A lysine on a surface loop stood out in this binding site, offering both a charged tip for polar partners and a long hydrocarbon stem for a ring to lean on. It belonged to the target, a bacterial 3-hydroxyacyl-CoA dehydrogenase NAD binding domain-containing protein, and facing it was a 68-residue minibinder built from two helices. All structures and binding outcomes here came from computation rather than experiment.

Target sequence: MKRVTGNLRSDVPSRGDPGMEVKTIAVIGAGTMGRGIAYAAAFGGFNTVLEDVSRHVLEQALAWIRQPFLGGVARGKVEASARDKALSLITTASTVEEAIRDADLIIEAVPEELEMKLELFTIFDRFGKAGAIFASNTSSLSITDFTDITVSRDRCIGMRFFNPLPKMKVIELVRTPHTSDETVAACREVARRMGKEVVVFNEAPGFIREKTAAKNA

Starting binder sequence: MLEELLAELERLYERLQLMYYEYRNNDEDDDEDDEDGEEFEEEFNEEFDEVAEEYVEALLEFAEELNQ

Computed backbone of the complex, before any changes:
């Protein structure tokens, strides 16, 4: 049965919640995963802010996104005008506070270090927009280990992408015991616009961590 | 059970990664204008998408079992 292609929101009213409509996405960390997530967000039509502390890393990420092999421009599968439009949606930032100022969804894609993620989620909670969703691409850490310190736990979620990002048509959403249905619904819509099918997991000990580590290694 | 589903997921994922790695190594040549290159890319995309659909179906089944 095919449930993942349509808007699966017909029996759950979600009208008029501006905090859950995502228009601007901040991607924190411009490494291999972060630049691919920014690519997917821009092609999904989102205003996208890509952040890294290193200007050089940001420049490399943008150069990577511009390459014709991404999206098939060189072979006519994607028009150059569509790529140029997507690129016009990407801006960069050198500080986290700048990147998240207007973001409705913040996707954290920094290295798998718990203390670094704790610091970032504290910044998200303190300086992010009211109603912003805090997502992590983590593959090896429990989401609750760095999101339970926030006052925004109902808006925290795992949002795991897979290499090769342009070709993998699936993402995993990992909900914590606190993640609201509205947060999940908003992230499903983001994924749909990115051309990604969604599989939702409840965070559970053992299985998720080991499977996730294998995928992102 | 869950262990079997996880093993299937790992096998499918590894297959997808190997397919992409082999594609990247072949595509790194500068023969994008070659007609064989276009046919190879289309064949790769079709095969990759088939395996990816199997992966998604298995992932959905695994999630249903795990979330119960």
């Amino acid at each position: 049965m095919k449930r993942v292609t349509g808007n699966l929101r017909s029996d759950v009213p979600s009208r008029g919640d501006p905090g859950m409509e995502v228009k601007t996405i901040a991607v924190i960390g411009a490494g291999t995963m972060g630049r691919g997530i920014a690519y997917a967000a821009a092609f999904g039509g989102f205003n996208t802010v890509l952040e890294d502390v290193s200007r050089h890393v940001l420049e490399q990420a943008l150069a990577w996104i511009r390459q014709p092999f991404l999206g098939g421009v060189a072979r006519g599968k994607v028009e150059a005008s569509a790529r140029d439009k997507a690129l016009s949606l990407i801006t960069t930032a050198s500080t986290v506070e700048e990147a998240i100022r207007d973001a409705d969804l913040i996707i954290e894609a920094v290295p798998e270090e718990l203390e670094m993620k704790l610091e970032l989620f504290t910044i998200f909670d303190r300086f992010g927009k009211a109603g912003a969703i805090f997502a992590s691409n983590t593959s090896s850490l429990s989401i609750t280990d760095f999101t339970d310190i926030t006052v925004s736990r109902d808006r925290c979620i795992g949002m795991r992408f897979f290499n090769p990002l342009p070709k993998m048509k699936v993402i995993e959403l990992v909900r914590t015991p606190h993640t609201s249905d509205e947060t999940v619904a908003a992230c499903r819509e983001v994924a749909r616009r990115m051309g990604k099918e969604v599989v939702v997991f409840n965070e559970a000990p053992g299985f998720i961590r080991e499977k996730t580590a294998a995928k992102n290694a | 059970m869950l262990e079997e589903l996880l093993a299937e997921l790992e096998r499918l994922y590894e297959r997808l990664q190997l397919m992409y790695y082999e594609y990247r190594n072949n595509d790194e040549d500068d023969d994008e204008d070659d007609e064989d290159g276009e046919e190879f890319e289309e064949e790769f995309n079709e095969e990759f998408d088939e395996v990816a659909e199997e992966y998604v179906e298995a992932l959905l089944e695994f999630a249903e079992e795990l979330n119960q």

That lysine, the target's Lys167, formed a salt bridge with the binder's Asp49, hydrogen-bonded to Asn45 and lay against Phe48. From there, the binder's second helix ran along a hydrophobic stretch of the target that included Met168, Val170, Val199 and Phe201, while the first helix covered the target's Phe162 and Pro164. Each variant below was made from the best binder so far, called the parent, and compared with it.

## Variant 1: position 38

Proline in place of Glu38 ranked worse than the starting design, which remained the parent. The glutamate sat in the second helix and made no lasting contact with the target, yet the variant could not be placed on the target with confidence. Proline lacks the backbone hydrogen that helices use for hydrogen bonding, so it may have disturbed the binder's own shape.

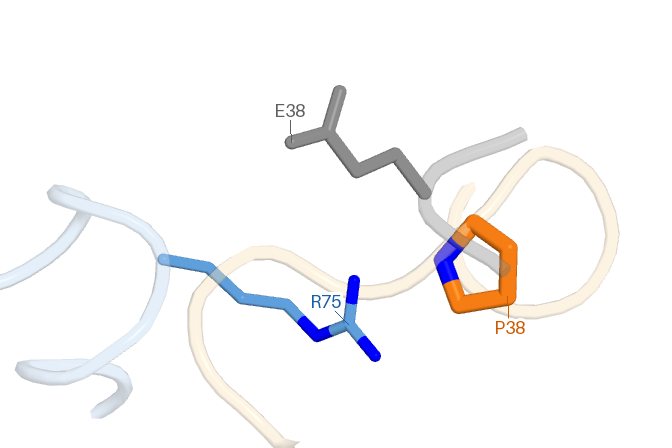
Proline in place of Glu38, overlaid on the parent's pose near the target's Arg75, with the old side chain gray, the new one orange and the target blue. Here and below, any dashes link polar atoms that lie close in one sampled model; some don't hold up in repeat predictions, and the text doesn't count them.

## Variant 2: position 20

Tryptophan in place of Tyr20 was predicted to bind better. On the first helix, the tyrosine had rested against the target's Pro164. Tryptophan kept that contact and also reached Lys167 as the binder shifted on the target. Its larger ring system probably covered more of the nonpolar surface offered by the proline ring and the lysine stem. This variant became the parent.

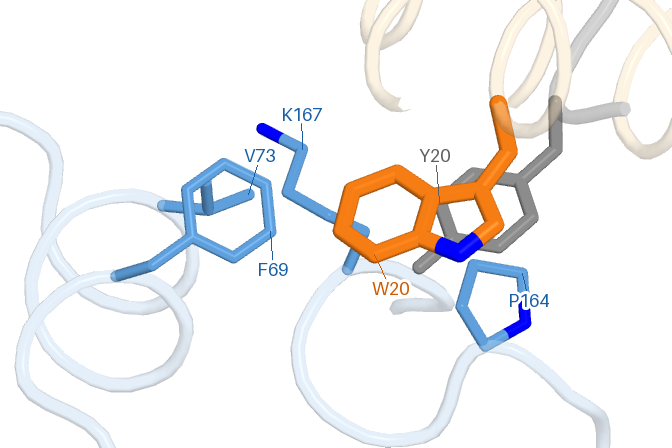
Tryptophan in place of Tyr20, with the target's Phe69, Val73, Pro164 and Lys167.

## Variant 3: positions 16 and 20

Lysine in place of Leu16, together with methionine in place of Trp20, was predicted to be strongly deleterious, and both were discarded. In the parent, Leu16 touched the target's Met168 and Trp20 covered Pro164 and Lys167. The variant gave no reliable binding arrangement. A charge in a hydrophobic contact and the loss of a broad ring were both plausible causes, and their effects could not be separated.

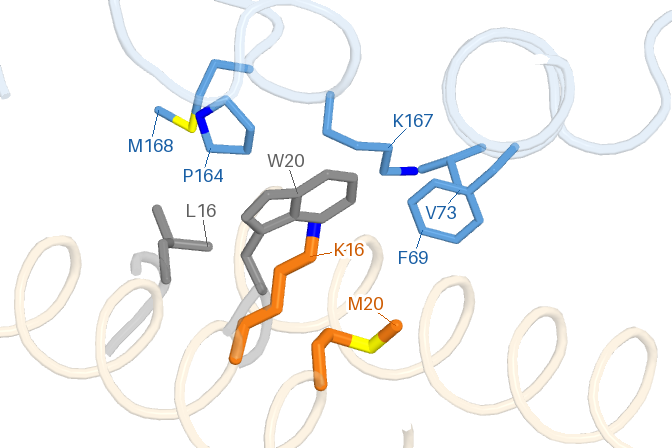
Lysine in place of Leu16 and methionine in place of Trp20, overlaid on the parent's pose beside the target's Pro164, Lys167 and Met168.

## Variant 4: positions 6, 10 and 49

This variant combined valine in place of Leu6, aspartate in place of Glu10 and proline in place of Asp49. It ranked far worse and was dropped. The original residues had all met target lysines: Leu6 lay against Lys211, Glu10 formed a salt bridge with Lys215, and Asp49 paired with Lys167 and Lys169.

No dependable pose emerged. The shorter side chains at positions 6 and 10 may have fallen short of their partners, while proline removed a charge and probably strained the second helix.

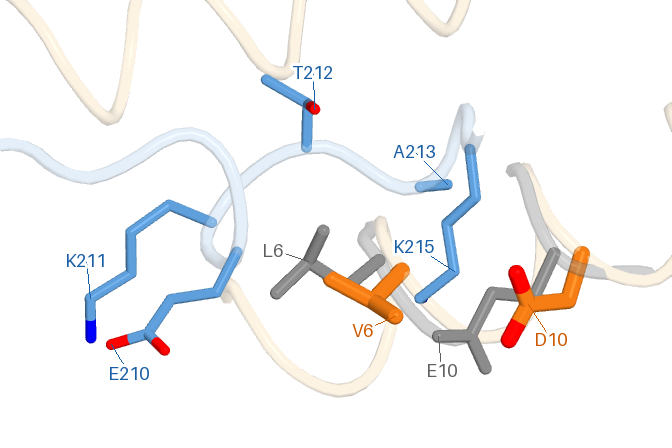
Valine in place of Leu6 and aspartate in place of Glu10, overlaid on the parent's pose near the target's Lys211 and Lys215.

## Variant 5: positions 13, 23 and 45

With leucine in place of Tyr13, phenylalanine in place of Tyr23 and lysine in place of Asn45, the design was predicted to bind far worse, so the parent stood. Tyr13 had contacted the target's Phe162, Tyr23 had touched Val73, and Asn45 had hydrogen-bonded to Lys167. The variant's placement was too uncertain to reveal new contacts. One suspect was the new lysine, which put a positive charge where the target presented its own.

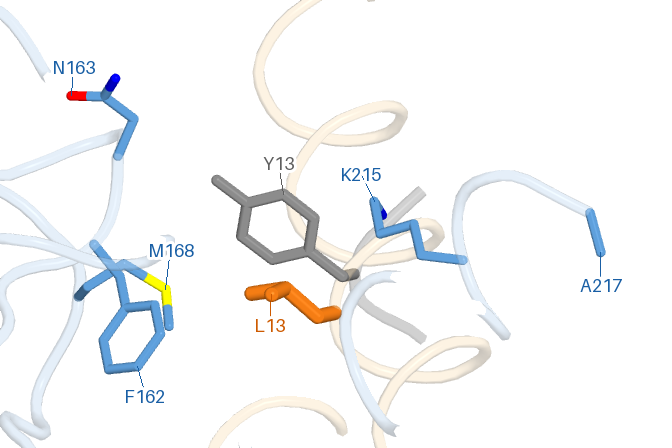
Leucine in place of Tyr13, with the target's Phe162, Asn163 and Met168.

## Variant 6: positions 10, 48 and 60

Tyrosine in place of Glu10 and glutamate in place of both Phe48 and Leu60 were predicted to be damaging as a set, and none was kept. Tyr10 gave up the salt bridge to the target's Lys215 and only grazed Thr212. Glu48 gained a salt bridge with Lys167, but lost the phenylalanine's packing across Pro164, Lys167 and Met168. Glu60 exchanged a hydrophobic contact with Val199 for a spot near the target's Glu197, another negative charge.

The binder also shifted, gaining some contacts elsewhere and losing others, including Asn45's hydrogen bond. The new salt bridge apparently could not make up for the combined losses.

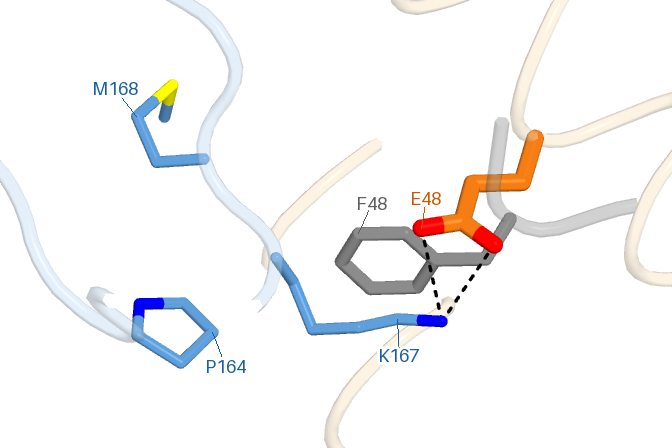
Glutamate in place of Phe48, with the target's Pro164, Lys167 and Met168.

## Variant 7: positions 48 and 66

Pairing glutamine in place of Phe48 with phenylalanine in place of Leu66 ranked far worse, leaving the parent unchanged. In a shifted pose, Gln48 still touched the target's Lys167 but no longer met Pro164 or Met168. Phe66, near the end of the second helix, kept the leucine's partners, Phe201 and Phe207. The contacts therefore pointed to position 48, where a polar side chain had again replaced a ring on a largely nonpolar patch.

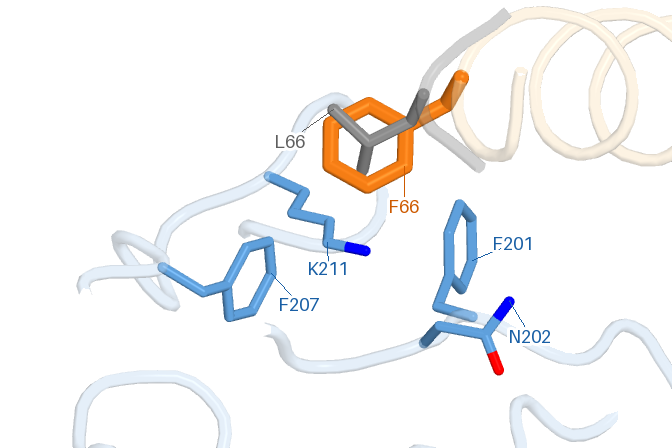
Phenylalanine in place of Leu66, with the target's Phe201, Asn202, Phe207 and Lys211.

## Variant 8: positions 27 and 55

Methionine in place of Asp27 and phenylalanine in place of Tyr55 were together predicted to be beneficial, and both passed into the new parent. Position 27 had no persistent target contact before or after. Phe55 sat against the target's Phe162, Met168 and Val170, just as the tyrosine had, and the binder's Leu59 gained a contact with Phe162.

Removing a hydroxyl may have suited these hydrophobic surroundings. Methionine also favors helices more than aspartate does, so neither change could claim the gain alone.

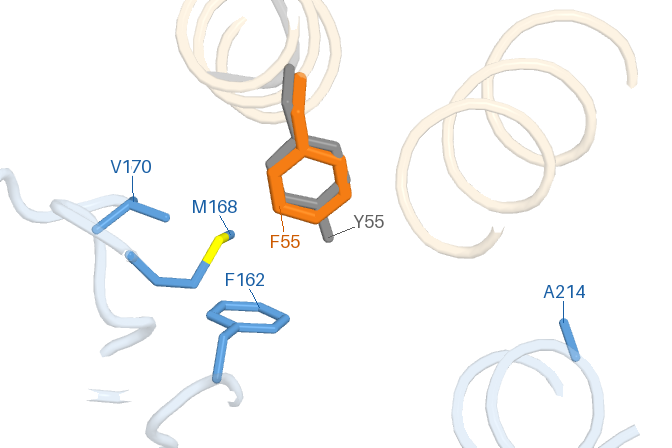
Phenylalanine in place of Tyr55, with the target's Phe162, Met168 and Val170.

## Variant 9: positions 13 and 40

Leucine in place of Tyr13, this time with tyrosine in place of Phe40, was predicted to be neutral and was not adopted. Leu13 preserved the packing against the target's Phe162 while losing a hydrogen bond to the backbone of Asn163. Position 40 stayed out of steady contact. This suggested that a hydrophobic side chain was enough at position 13, and that this leucine alone was unlikely to explain variant 5.

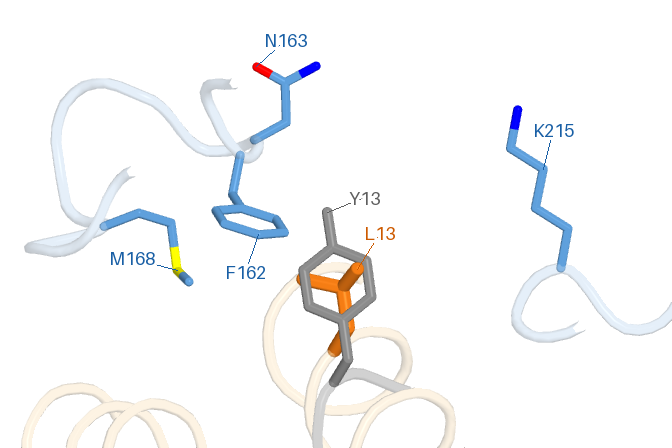
Leucine in place of Tyr13, with the target's Phe162, Asn163, Met168 and Lys215.

## Variant 10: positions 20 and 30

A variant carrying tyrosine in place of Trp20 and glutamate in place of Asp30 ranked worse, so tryptophan stayed. The smaller ring still met the target's Val73 and Pro164 but lost Lys167. Position 30, in the binder's loop, had no regular partner in either form. The result mirrored variant 2 and supported the idea that tryptophan's extra reach mattered.

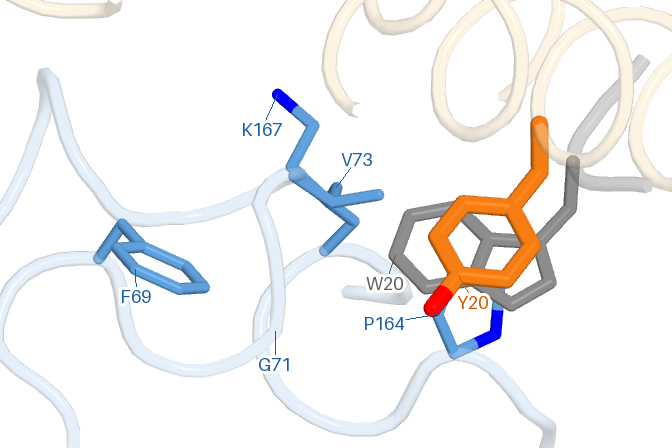
Tyrosine in place of Trp20, with the target's Val73, Pro164 and Lys167.

## Variant 11: positions 6, 24 and 66

Isoleucine in place of Leu6, valine in place of Arg24 and phenylalanine in place of Leu66 were jointly predicted to be advantageous, and all were carried forward. Val24 found the target's Phe69, where arginine had made no steady contact. Phe66 lay against Phe201 and Phe207, as leucine had. Ile6 only brushed Lys211, whereas Leu6 had rested on Glu210 in this parent.

The added hydrophobic contact or the meeting of aromatic rings could have helped, though neither was isolated. Phe66's presence in an improved design also made Gln48 the likelier culprit in variant 7.

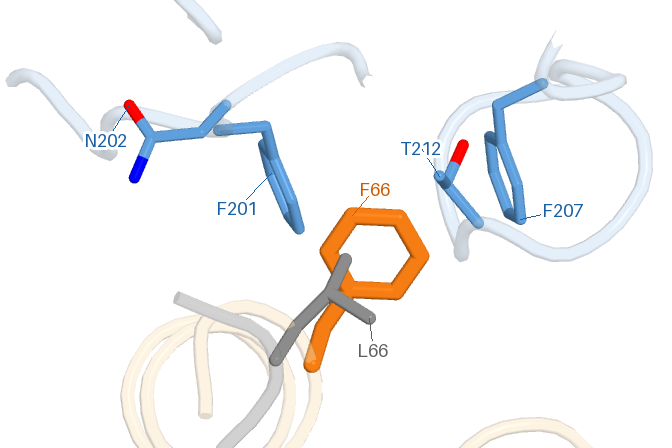
Phenylalanine in place of Leu66, with the target's Phe201, Asn202, Phe207 and Thr212.

## Variant 12: positions 41, 62 and 63

Serine in place of Glu41, methionine in place of Phe62 and leucine in place of Ala63 gave a design predicted to bind worse, which was set aside. Ser41 lost contact with the target's Gly72, and Met62 kept Phe201 but lost Thr212. Leu63 reached Val199 as well as Phe201, but its binder neighbors lost ground: Leu59 and Leu60 came off Val199, and Phe66 came off Phe201. A small residue at position 63 may have been what let the helix lie close to the target's strand.

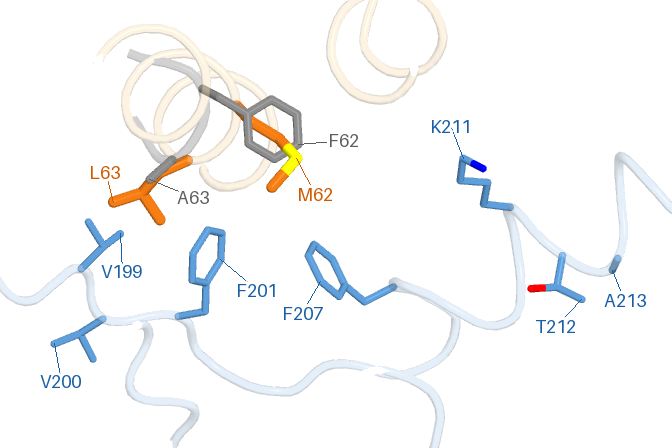
Methionine in place of Phe62 and leucine in place of Ala63, with the target's Val199, Phe201, Phe207 and Thr212.

## Variant 13: positions 3, 56 and 62

The ranking stayed about the same with leucine in place of Glu3, isoleucine in place of Val56 and tyrosine in place of Phe62, and the parent was retained. Position 3 remained without a steady partner. Ile56 kept the valine's contact with the target's Val170, and Tyr62 kept the phenylalanine's with Phe201 and Thr212. Both conservative changes seemed to do the same job as before.

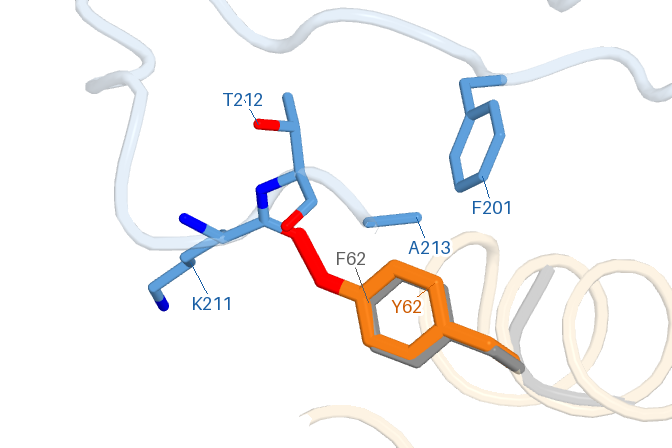
Tyrosine in place of Phe62, with the target's Phe201, Lys211, Thr212 and Ala213.

## Variant 14: positions 23 and 56

Phenylalanine in place of Tyr23 and isoleucine in place of Val56 were predicted to be tolerated, with no gain to carry forward. Either ring at position 23 touched the target's Val73, so the hydroxyl looked dispensable. Ile56 reached Lys169 in addition to Val170. With Leu13 and Phe23 now each tolerated in later parents, suspicion for variant 5 fell more heavily on the binder's Lys45.

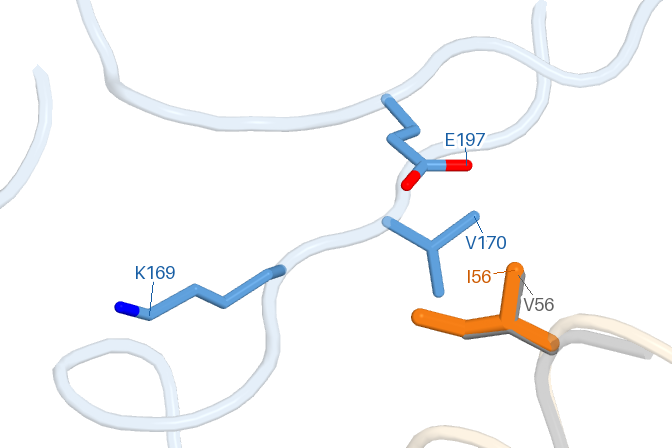
Isoleucine in place of Val56, with the target's Lys169, Val170 and Glu197.

## Variant 15: positions 3, 6 and 56

Leucine in place of Glu3, tyrosine in place of Ile6 and isoleucine in place of Val56 ranked about level with the parent, which stayed. Leu3 picked up the target's Ala217, Tyr6 traded a light touch on Lys211 for packing against Glu210 and Ala213, and Ile56 again added Lys169. Elsewhere, the binder's Leu59 met the target's Glu172, while its Glu53 came near the target's Glu197. That repulsion might have offset the added packing, but the contacts did not settle the matter.

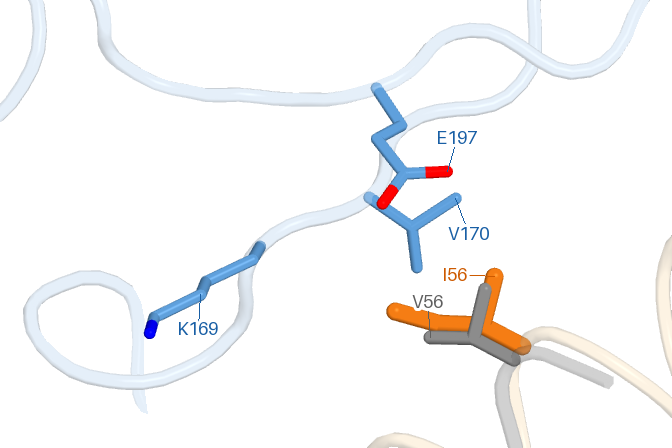
Isoleucine in place of Val56, shown beside the target's Lys169, Val170 and Glu197.

## Variant 16: positions 49, 55 and 63

Asparagine in place of Asp49, isoleucine in place of Phe55 and valine in place of Ala63 were predicted to be severely damaging and were rejected. In the parent, Asp49 paired with the target's Lys167, Phe55 covered Phe162, Met168 and Val170, and Ala63 sat against Phe201. The variant yielded no trustworthy pose. Losing the charge, losing the ring or crowding the alanine's position could each have contributed.

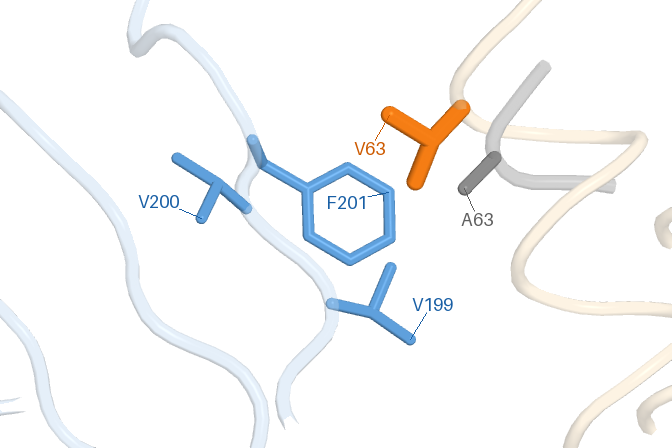
Valine in place of Ala63, overlaid on the parent's pose beside the target's Val199, Val200 and Phe201.

## Variant 17: positions 6 and 52

Tyrosine in place of Ile6 with leucine in place of Ala52 was predicted to be neutral, and neither was kept. Tyr6 turned a glancing contact with the target's Lys211 into packing and a backbone hydrogen bond. Leu52 reached Met168 and Lys169, where alanine had no steady partner. The binder's Tyr13 also gained Met168, but Val24 lost Phe69. Once again, new contacts did not translate into a better ranking.

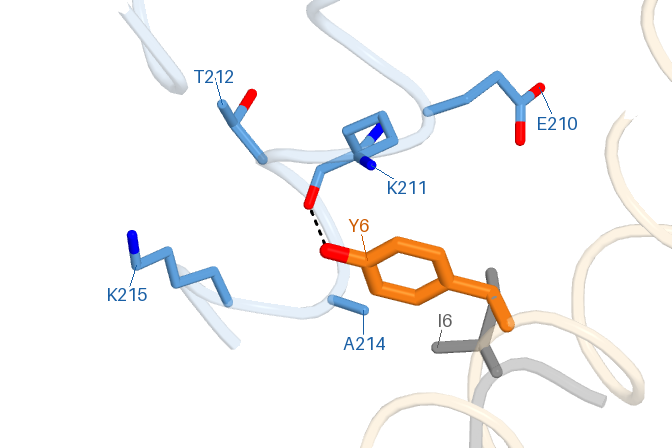
Tyrosine in place of Ile6, with the target's Glu210, Lys211 and Lys215.

## The resulting design

The best design overall was variant 11, which ranked far better than the start and had a confidently predicted interface. It carried Trp20 from variant 2, Met27 and Phe55 from variant 8, and its own Ile6, Val24 and Phe66.

Final binder sequence: MLEELIAELERLYERLQLMWYEYVNNMEDDDEDDEDGEEFEEEFNEEFDEVAEEFVEALLEFAEEFNQ

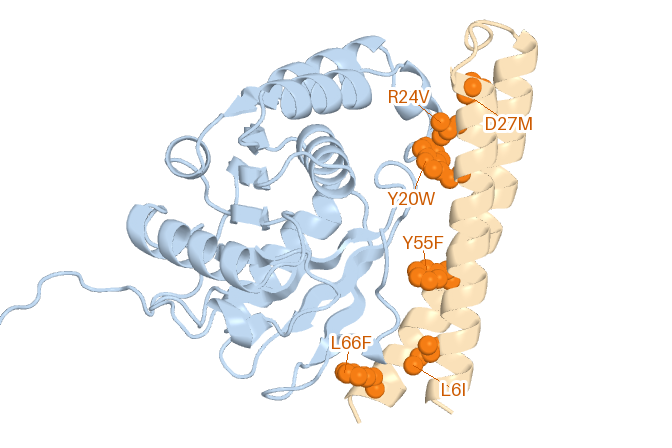
The whole final complex, with the target pale blue, the binder pale orange and the side chains that differ from the start as orange spheres.

## What this target wanted

The predictions favored large aromatic side chains around the target's Pro164, Lys167 and Met168. Tryptophan at binder position 20 was the only improvement isolated as a single change, and both variants that replaced Phe48 with a polar residue ranked worse. Beside those rings, the favored designs kept Asn45 and Asp49 as partners for Lys167, and farther along, Glu10 for Lys215.

Across the target's Phe162, Val170, Val199, Phe201 and Phe207, the predictions favored a hydrophobic binder face: rings at 55, 62 and 66, leucines at 59 and 60, and a small alanine at 63. On the first helix, Leu16 and Val24 extended that face to the target's Met168 and Phe69. Most of these preferences were inferred from grouped changes. There was room for leucine at 13, phenylalanine at 23, isoleucine at 56 and tyrosine at 6 or 62.

The predictions argued against proline within the helices and, less directly, against polar or charged residues at 16, 48 and 60, a positive charge facing the target's Lys167, and extra bulk at 63.